# Fitting an antibody to a polar site on thiol-disulfide oxidoreductase DCC

Polar surfaces are hard to bind because water already satisfies them, and an incoming antibody has to replace the hydrogen bonds it displaces. This site on thiol-disulfide oxidoreductase DCC, from Alphaproteobacteria, posed that problem with loops and helices rich in lysine and asparagine, interspersed with a few leucines and aromatic residues.

Target sequence: MKIFYDNKCNICSKEIQFYKKRNIKSIEWIGIHNNTEKLNKANISKESSLKEIHIIDENNNVYKGVDAFIVLWKNFKYFRYLAIIINFYPIKILAKFAYKIFAKYRFKKLYKFN

Starting antibody Fv: VH: EVQLVESGGGLIQPGGSLRLSCAASGLTVSDSYMSWVRQAPGKGLEWVSVIDNDGSTNYADSVKGRFTISRDNSKNTLYLQMNSLRAEDTAVYYCAREDDPLNSWGQGTLVTVSS VL: DIQMTQSPSSLSASVGDRVTITCQASQDIERFGNWYQQKPGKAPKLLIYDAKNLYTGVPSRFSGSGSGTDFTFTISSLQPEDIATYYCQQGYNTPYTFGQGTRLEIK

Predicted structure:
């Protein structure tokens, strides 16, 4: 499993360090600013990867946003239960909406794309 | 206020070693995307190396295997260990903090590699 | 590595003139072109990031545009303190390569 993260964003990097310390399963943690060739192979622009989290599973399926977090959380002892709860259809829709708002504000604060 | 102060530059013979230091205040080096950039006299800027807040490092091909970026969190200091120095390594060396959206540079330290 | 080809290499202009510098990347770098100012004996200063965004404290006479491979930096009304060398840089992928620089002088 490959996880693309913003390795120039302090908040993002601290979140990733939180998961790295608790991860029991081997995950490839890929800093976006050093590895655009890996993004290009997956047909993901750097701009898109900075707007929201992207994950590629072992089968080369691409997940983003809340769906990516659900896939990530399934690899952890306690977070897998959070993944089950959030994956429930009504809750997932609410989570996607909340994440879209958060990601929009974070992205505009850091990168100011139109 | 962020301040980055480079030190450790000087005159060294080819094949020698030198360690540059970048003392930081107003930021935490272990939480930051920190880089070294150099400029040969009368020439343009050349990116040298980076260390991210996870401790992952990257190097320009021209210095790979000879230079090592590191940090000492207790001293809040970034280092560049330069081994097997060559005349083409002669430059002013800048340290920089490049956390998005933040960008800060030191004043530079001169390294001269000459017989 | 991504090459950044900057033009012109030097430029002379009068106070009040509009000054334009261009930079071409050897591959698509999306919107991740940056512009730096460097005065003699000083460290570079970031002016423009991600093609068009002014860095904190940068005067509004400085602007940037572009995407993909072609990037443009403009000073709308040249001031005496703008004498410097200007560098473009790609911020797309390490190594973060710079252009050759443009030396700007006042007539």
């Amino acid at each position: 499993m490959k996880i693309f993260y913003d390795n120039k964003c302090n908040i993002c990097s601290k979140e990733i360090q939180f998961y790295k310390k608790r991860n029991i399963k081997s995950i490839e943690w890929i800093g976006i600013h050093n590895n655009t060739e890996k993004l290009n192979k997956a047909n993901i622009s750097k701009e898109s990867s900075l707007k929201e989290i992207h994950i590629i599973d072992e089968n080369n399926n691409v997940y983003k946003g809340v769906d990516a977090f659900i896939v990530l959380w399934k690899n952890f002892k306690y977070f897998r239960y959070l993944a089950i709860i959030i994956n429930f259809y009504p809750i997932k829709i609410l989570a996607k909406f909340a994440y879209k708002i958060f990601a929009k504000y974070r992205f505009k604060k850091l990168y100011k794309f139109n | 206020e962020v301040q980055l102060v480079e030190s450790g530059g000087g005159l060294i013979q080819p094949g020698g070693s030198l360690r540059l230091s970048c003392a930081a205040s107003g930021l935490t080096v272990s939480d930051s995307y920190m880089s070294w950039v150099r400029q040969a006299p009368g020439k343009g800027l050349e990116w040298v190396s980076v260390i991210d807040n996870d401790g992952s490092t990257n190097y320009a091909d021209s210095v790979k295997g000879r230079f090592t970026i590191s940090r000492d969190n207790s001293k809040n200091t970034l280092y560049l260990q330069m081994n097997s120095l060559r005349a083409e390594d002669t430059a002013v060396y800048y340290c920089a903090r490049e956390d998005d959206p933040l960008n800060s540079w030191g004043q530079g330290t001169l390294v001269t590699v000459s017989s | 590595d991504i090459q950044m080809t900057q033009s012109p290499s030097s430029l002379s202009a009068s106070v009040g003139d509009r000054v334009t510098i261009t930079c071409q990347a050897s591959q698509d770098i999306e919107r991740f072109g940056n512009w730096y100012q460097q005065k003699p004996g000083k460290a570079p200063k970031l002016l423009i990031y991600d093609a068009k965004n002014l860095y904190t404290g940068v005067p509004s006479r400085f602007s940037g545009s572009g995407s993909g491979t072609d990037f443009t930096f403009t000073i709308s009304s040249l001031q005496p303190e703008d004498i410097a060398t200007y560098y473009c840089q790609q911020g797309y992928n390490t190594p973060y390569t710079f252009g050759q620089g443009t030396r700007l002088e006042i007539k």

All structures and outcomes here were computed, by comparing predicted interfaces, and none was measured. Antibody residues are marked HC (heavy chain) or LC (light chain) and numbered sequentially along each chain. Each variant was compared with the parent, meaning the best design up to that point.

## LC E30R

LC E30, in CDR-L1, lay against target S45 and K46 and hydrogen-bonded to the backbone of K46 and E47, despite sitting near the negative charge of E47.

With arginine here, predicted binding was far weaker, and the model could not place the antibody reliably. Reversing the charge might have relieved a repulsion, but arginine cannot accept hydrogen bonds from backbone NH groups, which was probably the more important job.

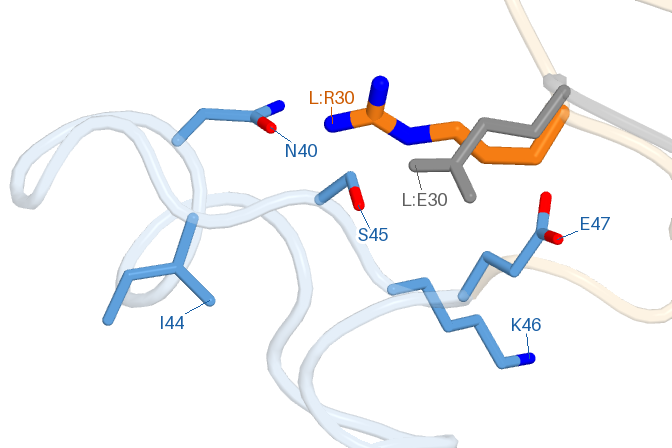
LC E30R laid onto the parent's pose near target S45, K46 and E47, with the old side chain gray, the new one orange and target residues blue. These views use one predicted model apiece and draw its polar contacts as dashes; the description keeps to bonds found in a majority of the models.

## HC N53G and D100G

HC N53, in CDR-H2, only grazed target N10 and S13. HC D100, in CDR-H3, contacted target K8 and Y111, hydrogen-bonding to Y111 and, backbone to backbone, to K8.

The double mutant ranked worse. Both glycines made only marginal contact, and the bond from HC D54 to target Y5 disappeared, although HC E98 gained a salt bridge to target K8. Lost contacts or floppier loops could have been responsible, and neither mutation could be blamed alone.

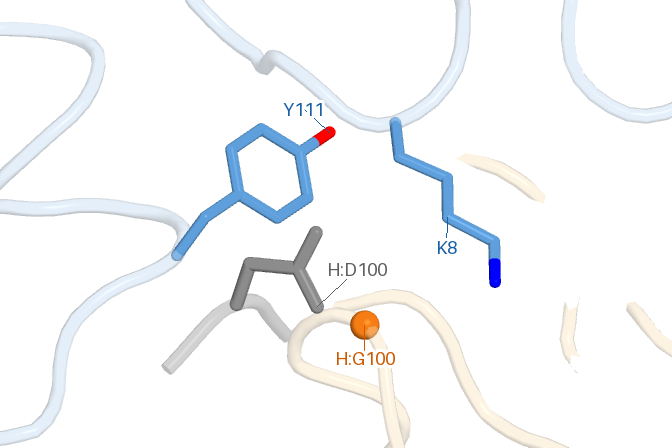
HC D100G near target K8 and Y111, with the parent laid onto the new pose.

## LC R31K

LC R31, in CDR-L1, rested against target F113. Replacing it with lysine left predicted affinity about the same. The lysine formed a salt bridge with target E47 instead, while LC N53 lost its bond to the backbone of target Y111. Gains and losses apparently balanced, and arginine stayed.

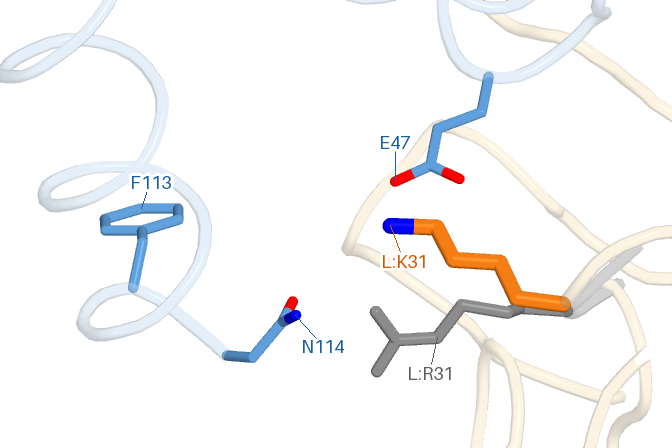
LC R31K with target E47, F113 and N114.

## HC Y33S

HC Y33, in CDR-H1, leaned on target K8 and hydrogen-bonded to target N34. With serine in its place the modelled interface improved, and this variant became the parent.

The serine hydrogen-bonded to target K8, HC D52 formed a salt bridge with the same lysine, HC N53 made a backbone bond to target N7, and HC D31 reached target N10. Some contacts went, including the bond from HC D54 to target Q17. Removing the bulky ring probably let polar groups close around the lysine.

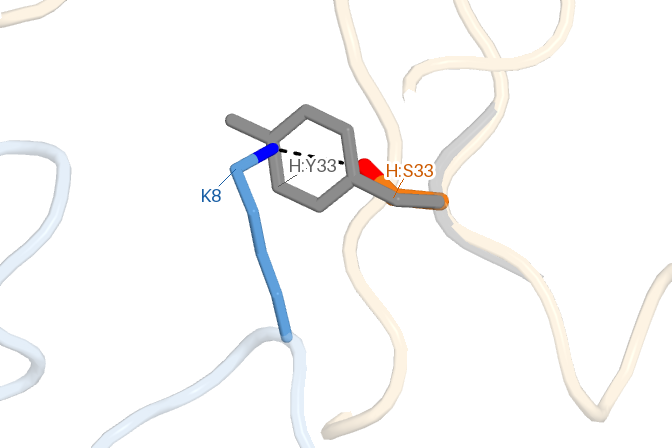
HC Y33S beside target K8, with the previous parent laid onto the new pose.

## HC V50P

HC V50, in CDR-H2, had only a glancing contact with target K8. Proline made no appreciable difference to predicted binding and had no consistent target contact itself. HC E98 and LC Y96 gained polar bonds to target K8 while HC N53 lost one, suggesting an even exchange. Valine was retained.

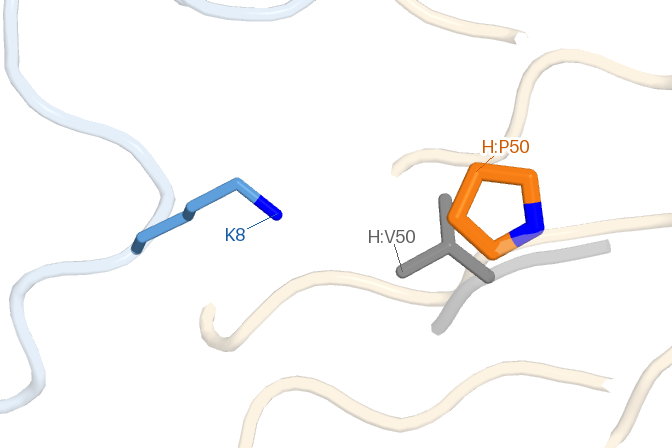
HC V50P near target K8.

## HC S56G and D99Y

HC S56, in CDR-H2, hydrogen-bonded to target N7, whereas HC D99, in CDR-H3, had no regular partner on the target.

This pair ranked level with the parent and was not kept. Glycine gave up the bond, tyrosine merely brushed target L110 and Y111, and HC E98 gained a salt bridge to target K8. The mutations may have been individually neutral or may have cancelled.

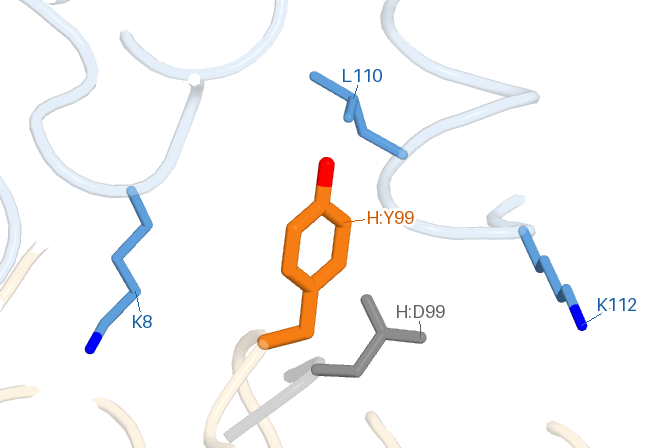
HC D99Y with target K8, L110 and K112.

## HC N58Q

HC N58, in CDR-H2, lay against target N34 and hydrogen-bonded to it. Lengthening it to glutamine left the modelled interface essentially as good as before. The contact survived without the hydrogen bond, and LC Y49 met target K112, so that bond seemed dispensable. The parent stood.

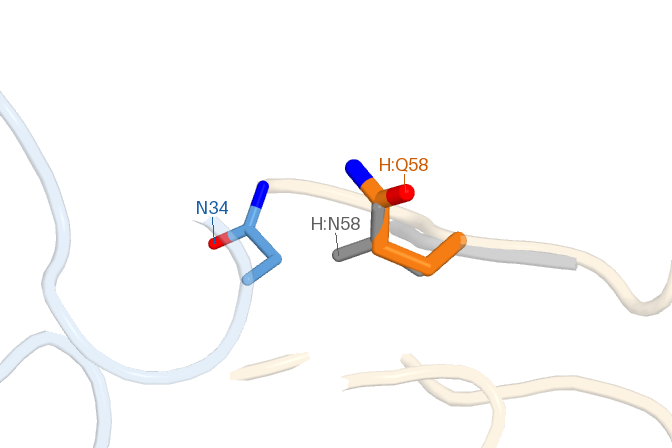
HC N58Q next to target N34.

## HC D54N

HC D54, in CDR-H2, nestled against target Y5 and N7, hydrogen-bonding to Y5 and, through the backbone, to N7.

Predicted affinity was lower with asparagine. The bond to target Y5 remained, but HC S33 and D52 lost their bonds to target K8, and HC N53 lost its backbone bond to target N7. Since the two side chains are nearly the same shape, the carboxylate itself probably helped hold this loop in place.

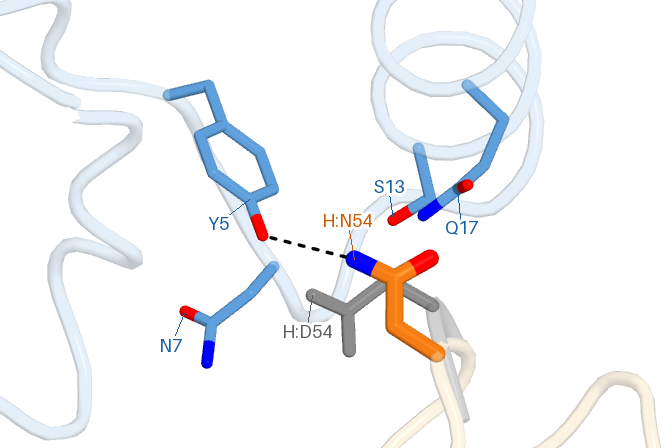
HC D54N among target Y5, N7, S13 and Q17.

## HC D54S

The same aspartate, with its bonds to target Y5 and N7, was next replaced by serine. Predicted binding was weaker. Serine only skimmed target Y5, S13 and Q17, and the same neighbouring bonds vanished as with asparagine. This supported the inference that a neutral polar group could not substitute for the carboxylate.

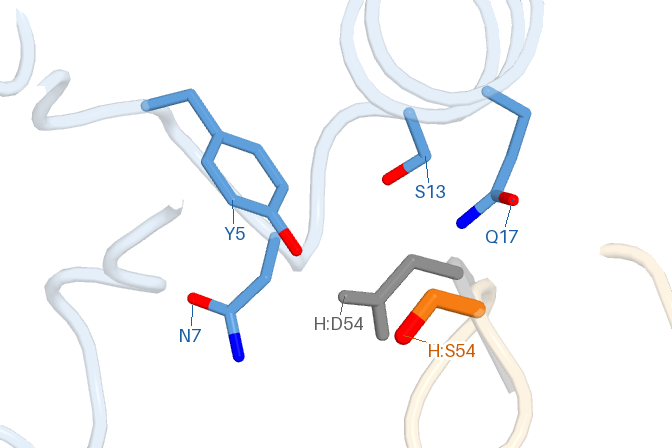
HC D54S among target Y5, N7, S13 and Q17.

## LC E30D

This mutation shortened LC E30, the partner of the target backbone at K46 and E47, by one methylene while preserving its charge.

The modelled interface deteriorated sharply, leaving no trustworthy pose. Together with the arginine variant, this suggested that the position needed both a carboxylate and the reach to deliver it to the start of the target helix.

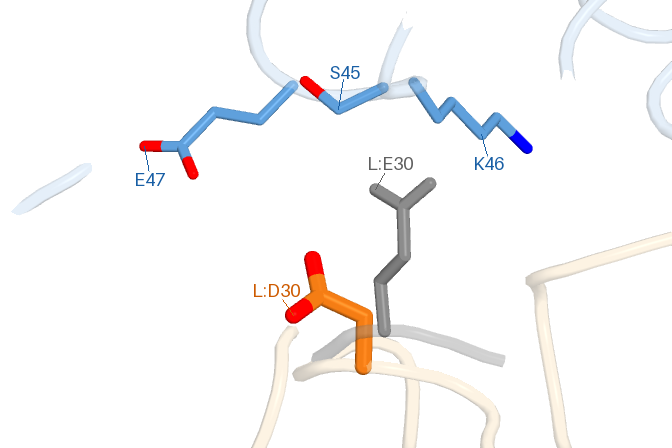
LC E30D near target S45, K46 and E47.

## LC Y92D

LC Y92, in CDR-L3, lay across target T36 and K46, hydrogen-bonded to target N40, and bonded to K46 through its backbone.

The aspartate variant ranked far worse, and its placement on the target was uncertain. Even beside a lysine, a short acid was apparently a poor substitute for a broad ring, perhaps because it covered little surface and was costly to strip of water.

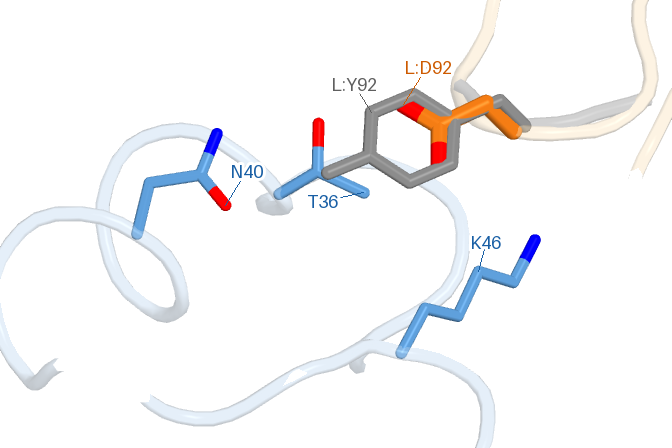
LC Y92D laid onto the parent's pose near target T36, N40 and K46.

## LC Y92L

Leucine then replaced the same tyrosine beside target T36, N40 and K46. Predicted affinity fell, though less than with aspartate.

Leucine preserved the contacts with target T36 and K46, including the backbone bond, but could not bond to N40. LC T94 also lost its backbone bond to target H33. Hydrophobic bulk therefore seemed to do part of the work, with the ring and hydroxyl supplying the rest.

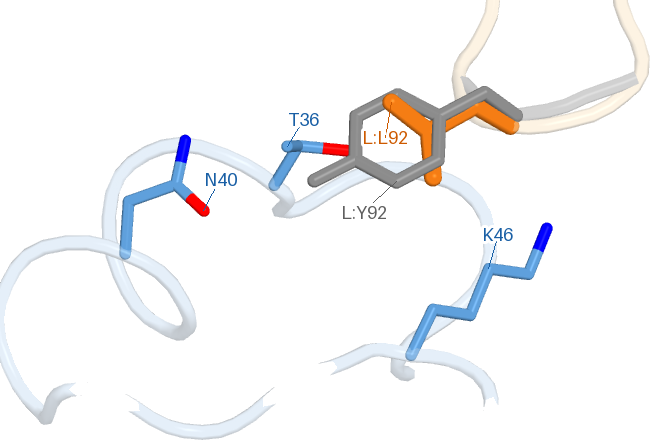
LC Y92L with target T36, N40 and K46.

## HC D99K

HC D99 still lacked a steady target contact when it was mutated to lysine. Predicted binding became stronger, and the mutation was carried forward.

The lysine lay against target F113. LC Y49 also engaged that residue and bonded to its backbone, while HC D100 gained a salt bridge to target K46. A long, flexible, positive side chain plausibly suited the aromatic ring, which the earlier tyrosine had not reached.

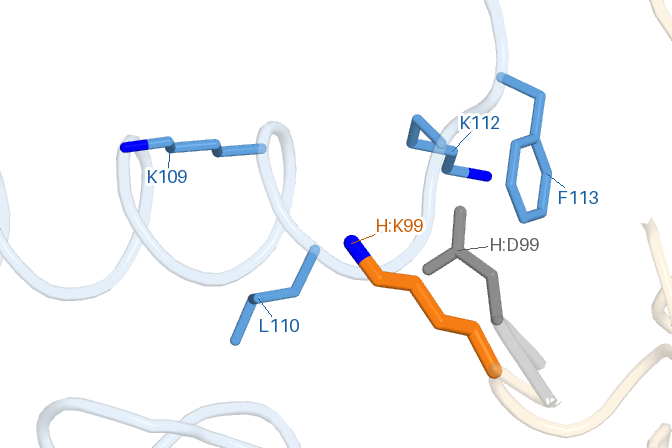
HC D99K with target K109, L110, K112 and F113.

## HC E98D and D100S

In the new parent's CDR-H3, HC E98 formed a salt bridge with target K8, and HC D100 bonded to target H33 and K46.

Together the mutations raised predicted affinity, and both were kept. HC D98 maintained the salt bridge, while HC S100 gave up the old bonds and scarcely touched target K8. LC Y96 gained a hydrogen bond to that lysine, and HC N53 met target N10 as HC D31 lost its bond there. Smaller side chains may have fitted better around the lysine, but the contributions could not be separated.

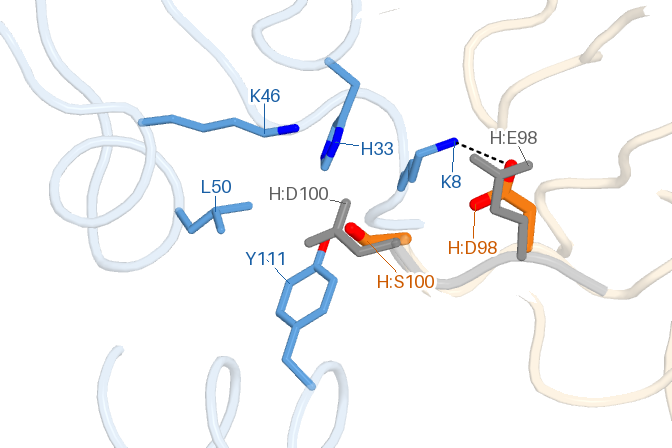
HC E98D and D100S with target K8, H33, K46, L50 and Y111.

## HC D98N

HC D98, salt-bridged to target K8, was replaced by its neutral counterpart. The variant ranked far worse.

Asparagine made little contact with the lysine, and LC T56 lost its bonds to the backbone of target F113. New contacts with target N7, N10 and F113 did not compensate. With shape nearly unchanged, the missing negative charge was the likely cause.

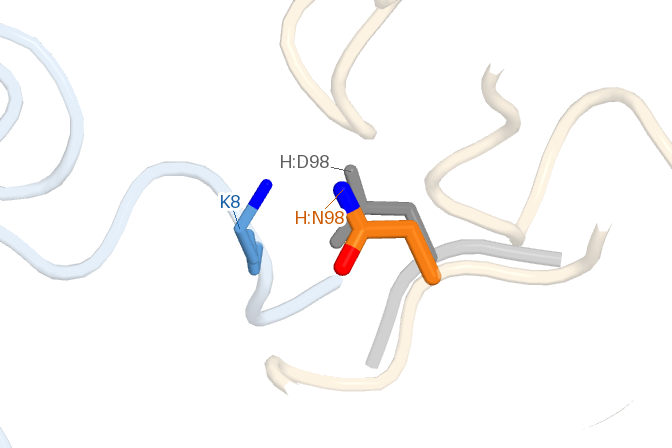
HC D98N near target K8.

## The resulting design

The best design carried HC Y33S, E98D, D99K and D100S, with the light chain unchanged. It ranked far better than the starting antibody, and its interface was predicted with confidence.

Final sequence: VH: EVQLVESGGGLIQPGGSLRLSCAASGLTVSDSSMSWVRQAPGKGLEWVSVIDNDGSTNYADSVKGRFTISRDNSKNTLYLQMNSLRAEDTAVYYCARDKSPLNSWGQGTLVTVSS VL: DIQMTQSPSSLSASVGDRVTITCQASQDIERFGNWYQQKPGKAPKLLIYDAKNLYTGVPSRFSGSGSGTDFTFTISSLQPEDIATYYCQQGYNTPYTFGQGTRLEIK

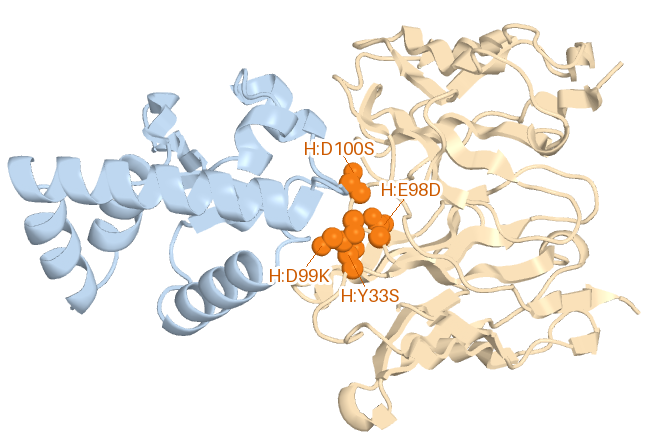
The whole complex, with the target pale blue, the antibody pale orange and the mutated side chains as orange spheres.

## What this target wants

The predictions favor surrounding target K8 with compact polar and acidic groups: serine at HC 33 and aspartates at HC 52 and 98, supported by LC Y96. Nearby, they favor aspartate at HC 54 against target Y5 and N7.

On the light chain, they favor glutamate at LC 30 for the backbone of target K46 and E47, and tyrosine at LC 92 across target T36, N40 and K46. At target F113, they favor lysine at HC 99, alongside contacts from HC P101 and LC Y49, Y55 and T56.

The substitutions tried at LC 31, HC 50 and HC 58 were tolerated without predicted gain. The models argue against tyrosine at HC 33, paired glycines at HC 53 and 100, neutralizing HC 54 or 98, shortening or reversing the acid at LC 30, and giving up the tyrosine at LC 92.